# Side-chain substitutions in a minibinder against a UPF0102 protein

A protein surface that mixes nonpolar side chains, charges and exposed backbone poses a chemical problem: a binder has to cover the greasy parts without stranding polar groups away from water. Here that surface belonged to the UPF0102 protein SAMN05216578_11261 from Gammaproteobacteria.

Target sequence: MVSGRRTLRQISGDQAERHAEQLLLGAGMRLLARNYRCKQGELDLVMRDADTVVFVEVRYRRRDLWGDAAETVDWRKQKRVIAAAHHYLLTHPHLANQPCRFDVIAAIGDPADPASYRWLREAFTC

Starting minibinder, 84 residues: EPVRSSDFSPEDKRKAYRQAKFNESVRLTRNGYTGENRREAAAFLDAVALLLGGPTAEEVARRASEETARRARDALLRFRRSRQ

Predicted starting complex, target first:
Amino acid sequence: MVSGRRTLRQISGDQAERHAEQLLLGAGMRLLARNYRCKQGELDLVMRDADTVVFVEVRYRRRDLWGDAAETVDWRKQKRVIAAAHHYLLTHPHLANQPCRFDVIAAIGDPADPASYRWLREAFTC
Amino acid sequence: EPVRSSDFSPEDKRKAYRQAKFNESVRLTRNGYTGENRREAAAFLDAVALLLGGPTAEEVARRASEETARRARDALLRFRRSRQ
């Protein structure tokens, strides 16, 4: 049954997002939103780092299927993330004048292993 | 507090302008794309560009309304603090 496999993949992705959130909280950031969605795109985490609004994409991949392909620039996905960030700021006017940045947390392999995580600060710009 | 072009590396100048443009795009979408709002956004971005490449913050203050110049300085101060 395919349903069980999709559930396990969703749980693994959710675990990676929760681990990424804890890593960012431990670095002193504050959580503003999880899994923000709009017509233009989606944001995995929205965090606050002092006055800066940080839009975070969490990438979780099994090893070996695409090597370092997860770190390859994906213009279409970056545009969707930037568009979602624009929408987020439209709906949160108290943040709209603050600087922002786009970070990636990449996890490959075991989502429970801290060594599987890489934090790419300012992975791309708006 | 004064803002000087030398406060920014060449790369940070490009990033600061992109940041200002992004924030201004949000502001335009919120306020509406009227002719007046578009002109105000253009004036703001021109003030940011002048501060980043112009000779002095004093020249920007003389050429822009007090409100526009204050907004541009505040935007660049926020960006500069974010780069500490």

Every structure and outcome below was computed, and nothing was measured. The starting design, which had no reliably predicted position on the target, served as the first lead. Each mutant was made from the current lead and compared with it, and all substitutions were in the binder.

## Mutant 1: Arg30Asp

Arg30Asp, in helix 1, underperformed the current lead in silico. A long, positive side chain became a short, negative one. Neither version had a dependable placement on the target, so no particular contact could explain the result.

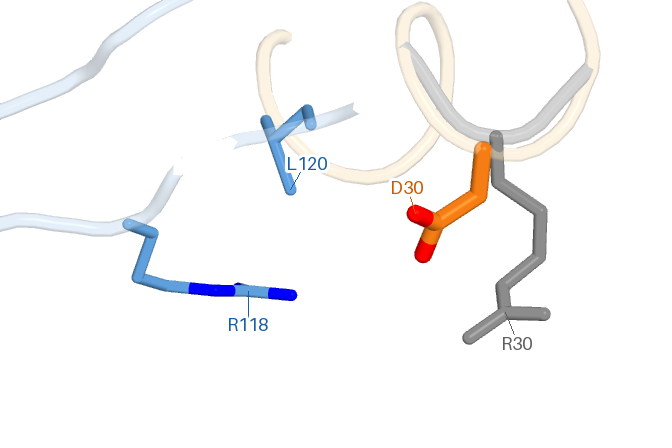
Arg30Asp near target Arg118 and Leu120, with the old binder laid onto the new pose, the old side chain gray, the new one orange and target residues blue. In every panel, a dashed line is a polar contact in that particular model; only those that persist from model to model count as bonds in the text.

## Mutant 2: Gln19Val and Asn23Thr

Together, Gln19Val and Asn23Thr were predicted to be deleterious. Both replaced amides in helix 1 with β-branched side chains, which generally suit helices poorly. That may have contributed, but the binding geometry stayed uncertain and the substitutions could not be judged separately.

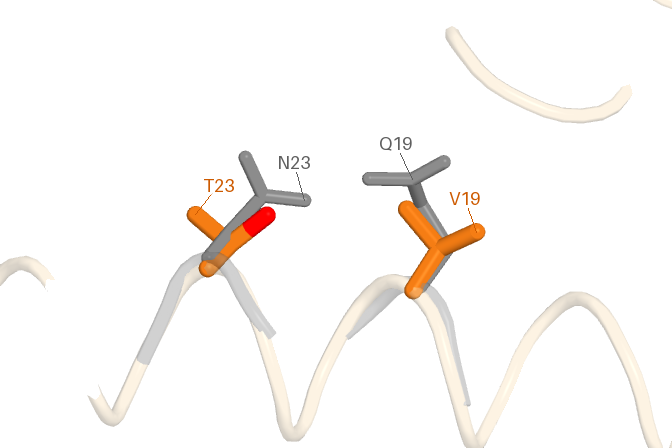
Gln19Val and Asn23Thr, with the old binder laid onto the new pose and no target residue close enough to draw.

## Mutant 3: Gln19Glu and Arg81Met

The mutant carrying Gln19Glu in helix 1 and Arg81Met in helix 4 was inferior by the score. Gaining a carboxylate and losing a guanidinium both made the binder more negative. With no trustworthy interface, it was unclear whether charge was the cause.

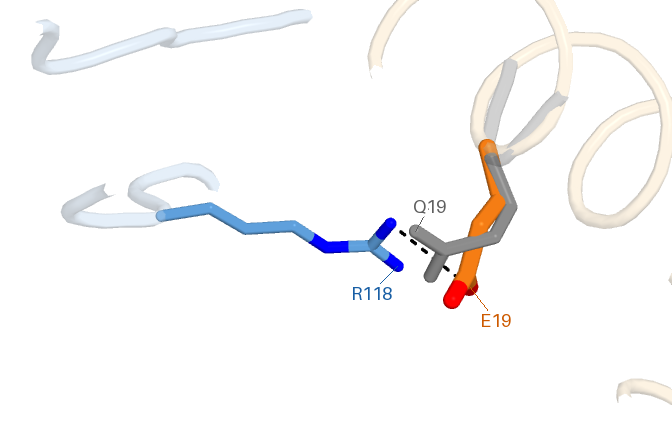
Gln19Glu near target Arg118, with the old binder overlaid on the new pose.

## Mutant 4: Gln19Phe

Gln19Phe alone was expected to give a weaker binder. The aromatic ring offered more nonpolar surface on helix 1 but gave up the amide's ability to hydrogen-bond. The binder still found no definite site.

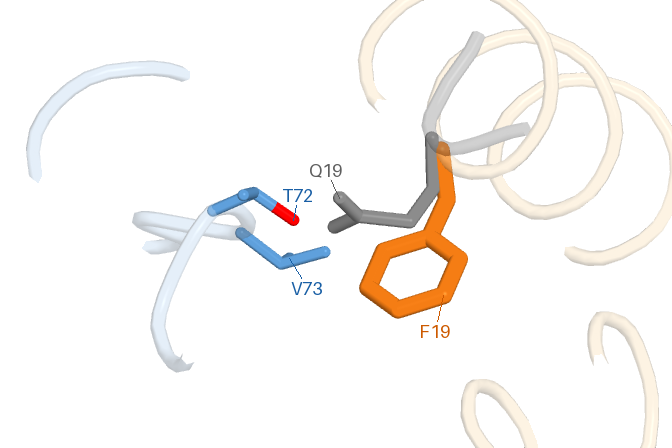
Gln19Phe near target Thr72 and Val73, with the old binder overlaid on the new pose.

## Mutant 5: Phe22Leu and Arg78His

Phe22Leu in helix 1, paired with Arg78His in helix 4, underperformed in silico. Leucine kept position 22 hydrophobic without the ring, while histidine shortened position 78 and removed most of its charge. The complex was too uncertain to implicate either.

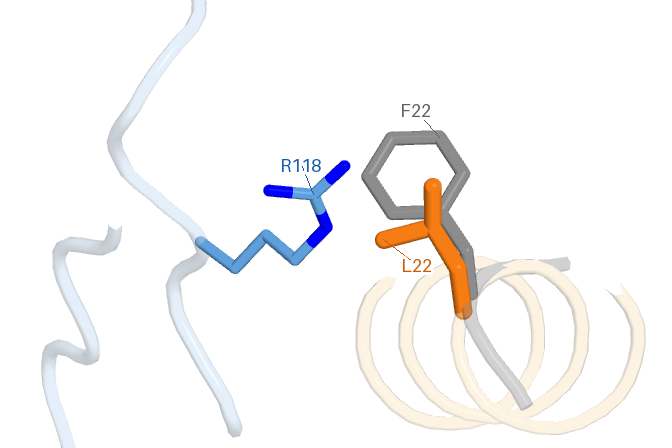
Phe22Leu near target Arg118, with the old binder superposed on the new pose.

## Mutant 6: Phe22Tyr

By the score, Phe22Tyr was inferior to the current lead. It added only a hydroxyl to the helix 1 ring. Such a group can be costly to bury without a partner, although no reliable contacts were available to support that explanation.

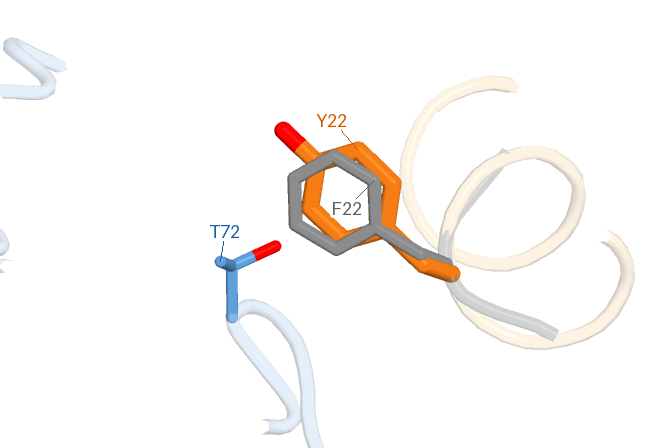
Phe22Tyr near target Thr72, with the old binder superposed on the new pose.

## Mutant 7: Phe22Val and Arg83Ile

Combining Phe22Val with Arg83Ile was predicted to be deleterious. Helix 1 lost an aromatic ring and helix 4 a positive charge, each in exchange for a branched aliphatic group. The docking remained unresolved and offered no explanation.

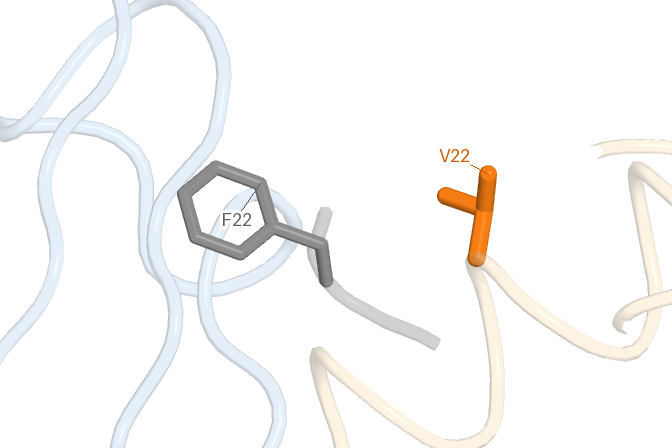
Phe22Val, with the old binder laid onto the new pose and no target residue near enough to show.

## Mutant 8: Phe22Tyr and Arg78Asn

A weaker binder was expected from Phe22Tyr with Arg78Asn. The tyrosine had already underperformed alone, and a short, neutral amide in helix 4 did not rescue it. No credible binding arrangement emerged.

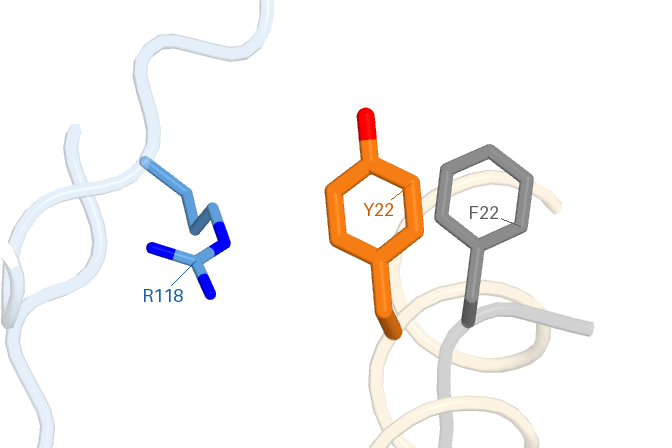
Phe22Tyr near target Arg118, with the old binder overlaid on the new pose.

## Mutant 9: Lys15His and Arg83His

Lys15His in helix 1 and Arg83His in helix 4 jointly underperformed in silico. Flexible cations gave way to shorter, mostly neutral rings, which are poorer partners for acidic residues. Without a settled placement, however, no lost salt bridge could be identified.

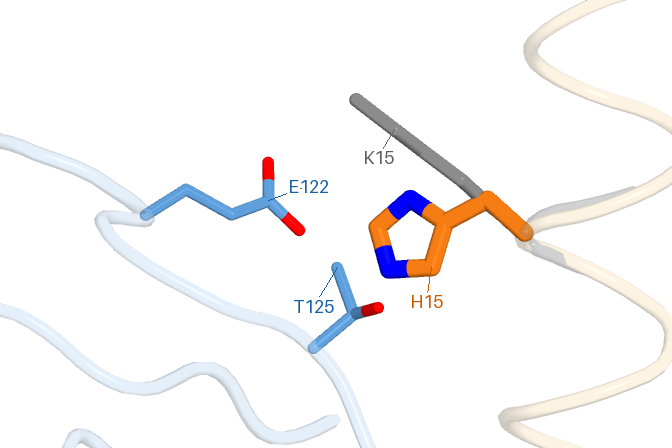
Lys15His with target Glu122 and Thr125.

## Mutant 10: Arg18Ile and Val26Phe

The pairing of Arg18Ile and Val26Phe was inferior by the score. It removed a charge from helix 1 and added nonpolar bulk. The greasier helix did not yield a well-defined complex, and the cause of the decline stayed open.

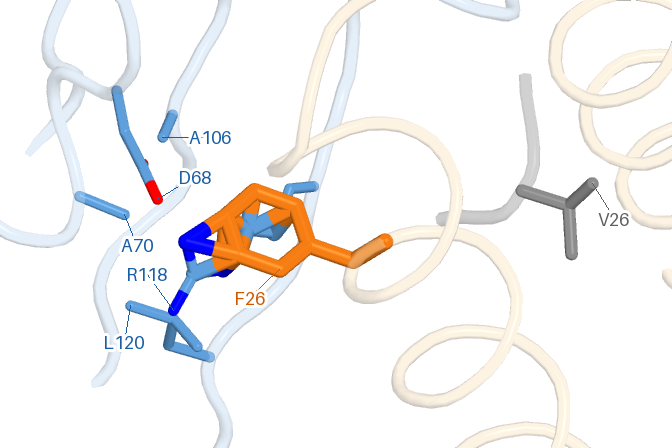
Val26Phe among target Asp68, Ala70, Ala106, Arg118 and Leu120, with the old binder laid onto the new pose.

## Mutant 11: Arg18Val and Arg83Tyr

Arg18Val with Arg83Tyr was expected to weaken binding. Helices 1 and 4 each lost an arginine, a far-reaching hydrogen-bond donor, and gained an uncharged residue. The binder's position was again too doubtful to supply a reason.

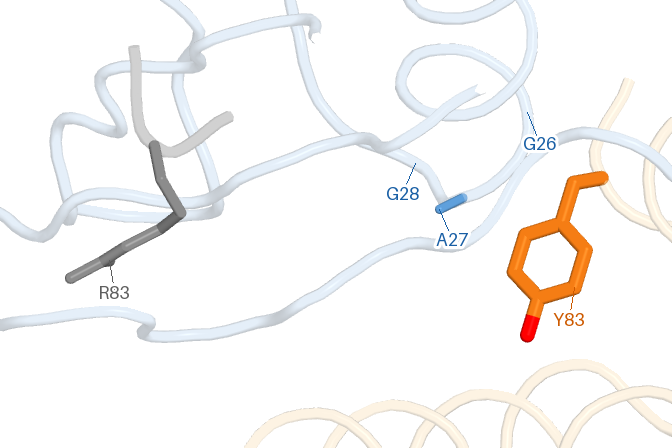
Arg83Tyr near target Gly26, Ala27 and Gly28, with the old binder superposed on the new pose.

## Mutant 12: Arg30Glu

Arg30Glu was predicted to be deleterious, leaving the starting design as the current lead. Glutamate reaches farther than aspartate, yet both acids underperformed here. This suggested that losing the arginine or reversing its charge was unfavorable, though neither mutant gave an interpretable interface.

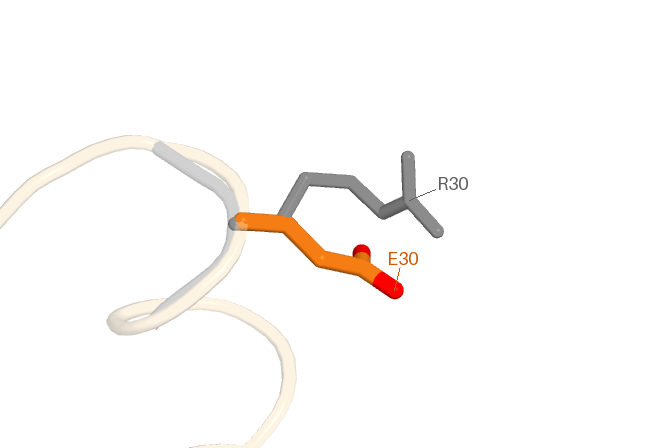
Arg30Glu, with the old binder overlaid on the new pose and no target residue within drawing range.

## Mutant 13: Gln19Asn

Gln19Asn outperformed the current lead in silico by a large margin and was carried forward. With this side chain one methylene shorter, the binder took up a well-defined position. Its Asn19 lay against target Pro99 and hydrogen-bonded to the backbone of target Cys100. Farther along helix 1, binder Phe22 and Val26 met the target helix around His86 and Leu89.

A backbone partner has little freedom to move, so the shorter amide probably offered a geometry that glutamine could not. That reading also fitted the earlier mutants, since valine and phenylalanine lack a polar side-chain group and glutamate keeps glutamine's length.

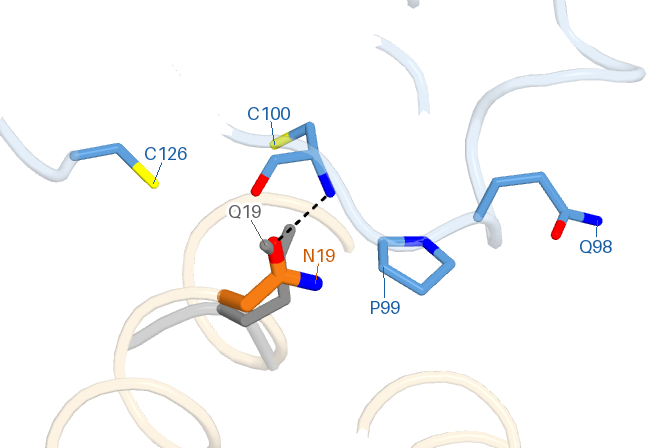
Gln19Asn with target Gln98, Pro99, Cys100 and Cys126.

## Mutant 14: Asn19Met and Phe22Ile

Asn19Met with Phe22Ile was predicted to be strongly deleterious, and the current lead was retained. In that lead, Asn19 bonded to the target backbone, while Phe22 nestled among target Ile82, Ala85, His86, Leu89, Cys100 and Cys126. The mutant could no longer be placed with confidence.

Methionine cannot reproduce the amide's hydrogen bonding, and isoleucine would probably fill the largely nonpolar pocket less fully than a ring. Either loss, or both, could have been responsible.

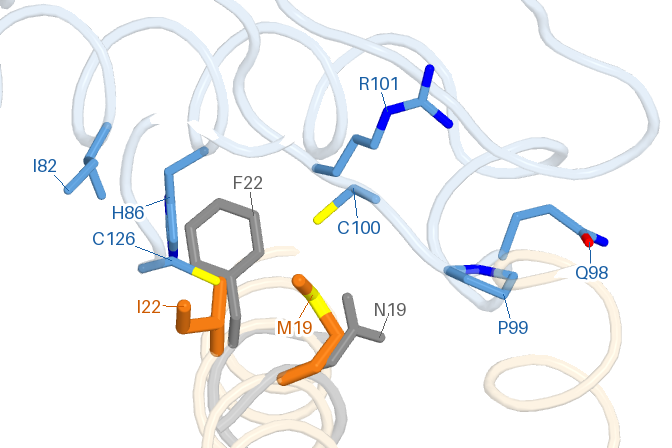
Phe22Ile and Asn19Met, with the mutant laid onto the earlier design's pose near target Ile82, His86, Gln98, Pro99, Cys100, Arg101 and Cys126.

## Mutant 15: Thr29Glu and Gly53Glu

The mutant with Thr29Glu in helix 1 and Gly53Glu in helix 2 was superior by the score and became the current lead. Binder Thr29 had rested against target His86 and Leu90. Glu29 preserved that packing and added a hydrogen bond to the histidine, plausibly because its methylenes covered the same surface while its carboxylate reached the imidazole.

Binder position 53 made no persistent target contact before or after. Replacing glycine might nevertheless have steadied helix 2, so the gain could not be assigned to Glu29 alone.

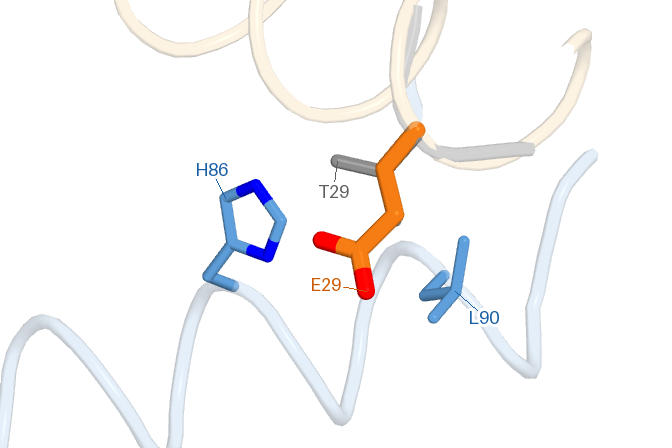
Thr29Glu with target His86 and Leu90.

## Mutant 16: Val26Ala and Phe79Arg

Val26Ala in helix 1 and Phe79Arg in helix 4 were expected to make a much weaker binder, and neither was kept. Binder Val26 had sat against target His86, Leu89 and Leu90, whereas binder Phe79 only grazed target Pro99. After the substitutions, the docking became uncertain.

Alanine may have left a gap over the target's leucines. Alternatively, a charge in place of the phenylalanine may have disturbed the binder's own packing, and this pair could not distinguish the explanations.

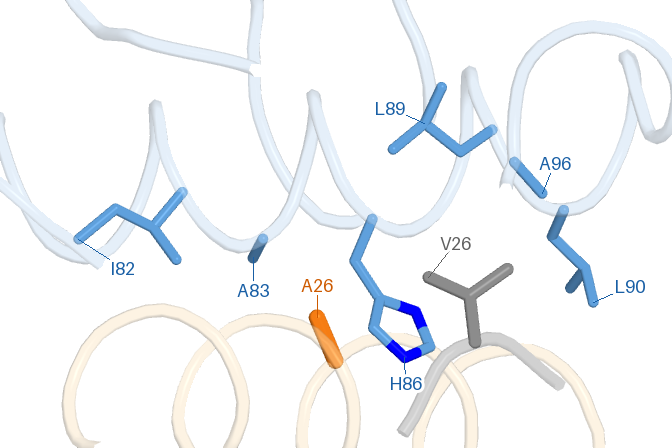
Val26Ala, with the mutant laid onto the earlier design's pose near target Ile82, Ala83, His86, Leu89, Leu90 and Ala96.

## Mutant 17: Asn23Leu and Pro55Arg

Asn23Leu in helix 1 and Pro55Arg in a loop were together predicted to be beneficial, and both were kept. Binder Asn23 had hydrogen-bonded to the backbone of target Ala96 and Gln98 and leaned on Asn97. Leu23 only brushed target Leu89, Ala96, Gln98, Pro99 and Cys100. Elsewhere, binder Asn19 lost its packing against target Pro99, and binder Arg78 lost a hydrogen bond to the backbone of target Asn97.

Neither proline nor arginine at position 55 engaged the target consistently, so the contacts did not explain the gain. Leucine's greater preference for helices or a change in the loop might have contributed.

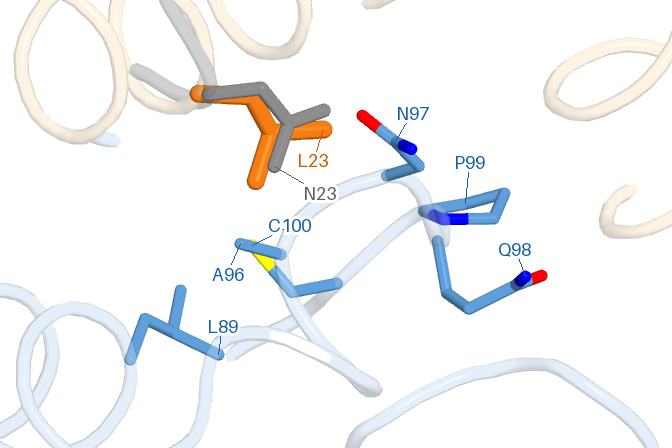
Asn23Leu with target Leu89, Ala96, Asn97, Gln98, Pro99 and Cys100.

## The final design

Mutant 17 was the best design overall, carrying Gln19Asn, Asn23Leu, Thr29Glu, Gly53Glu and Pro55Arg. It far outperformed the starting design in silico, and its interface was predicted with confidence.

Final sequence: EPVRSSDFSPEDKRKAYRNAKFLESVRLERNGYTGENRREAAAFLDAVALLLEGRTAEEVARRASEETARRARDALLRFRRSRQ

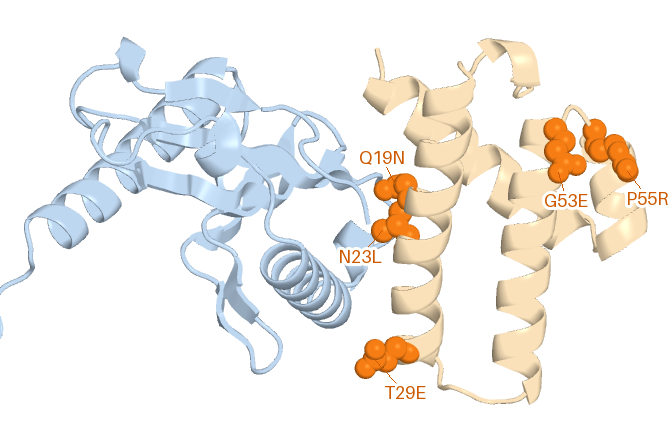
The whole final complex, with the target pale blue, the binder pale orange and side chains that differ from the start shown as orange spheres.

## What this target wants from a binder

The predictions favored an interface carried by binder helix 1, with a short amide beside a nonpolar patch. The clearest preference was for Asn19, which bonded to the backbone of target Cys100. Aromatic Phe22 occupied the pocket lined by target Ile82, Ala85, His86, Leu89, Cys100 and Cys126, while aliphatic Val26 covered target His86, Leu89 and Leu90. Glutamate at 29 and leucine at 23 were favored too, but only as members of pairs. In the final model, binder Glu29 still lay against target His86 and Leu90, although its hydrogen bond was no longer evident.

Around this core, the modelled interface relied on polar and positive side chains. Binder Lys15 and Arg83 formed salt bridges with target Glu122. Binder Arg18 hydrogen-bonded to target Thr125, Ser25 to target His86, and Arg30 to the backbone of target Leu89 and Leu90. From helix 4, binder Arg78 and Ser82 lay against target Pro99.

The predictions disfavored acids at binder position 30, longer or nonpolar residues at 19, and tyrosine at 22. Shrinking Phe22 or Val26 and replacing Lys15, Arg18, Arg78 or Arg83 also looked unfavorable, though less certainly, because each was tested only alongside another substitution.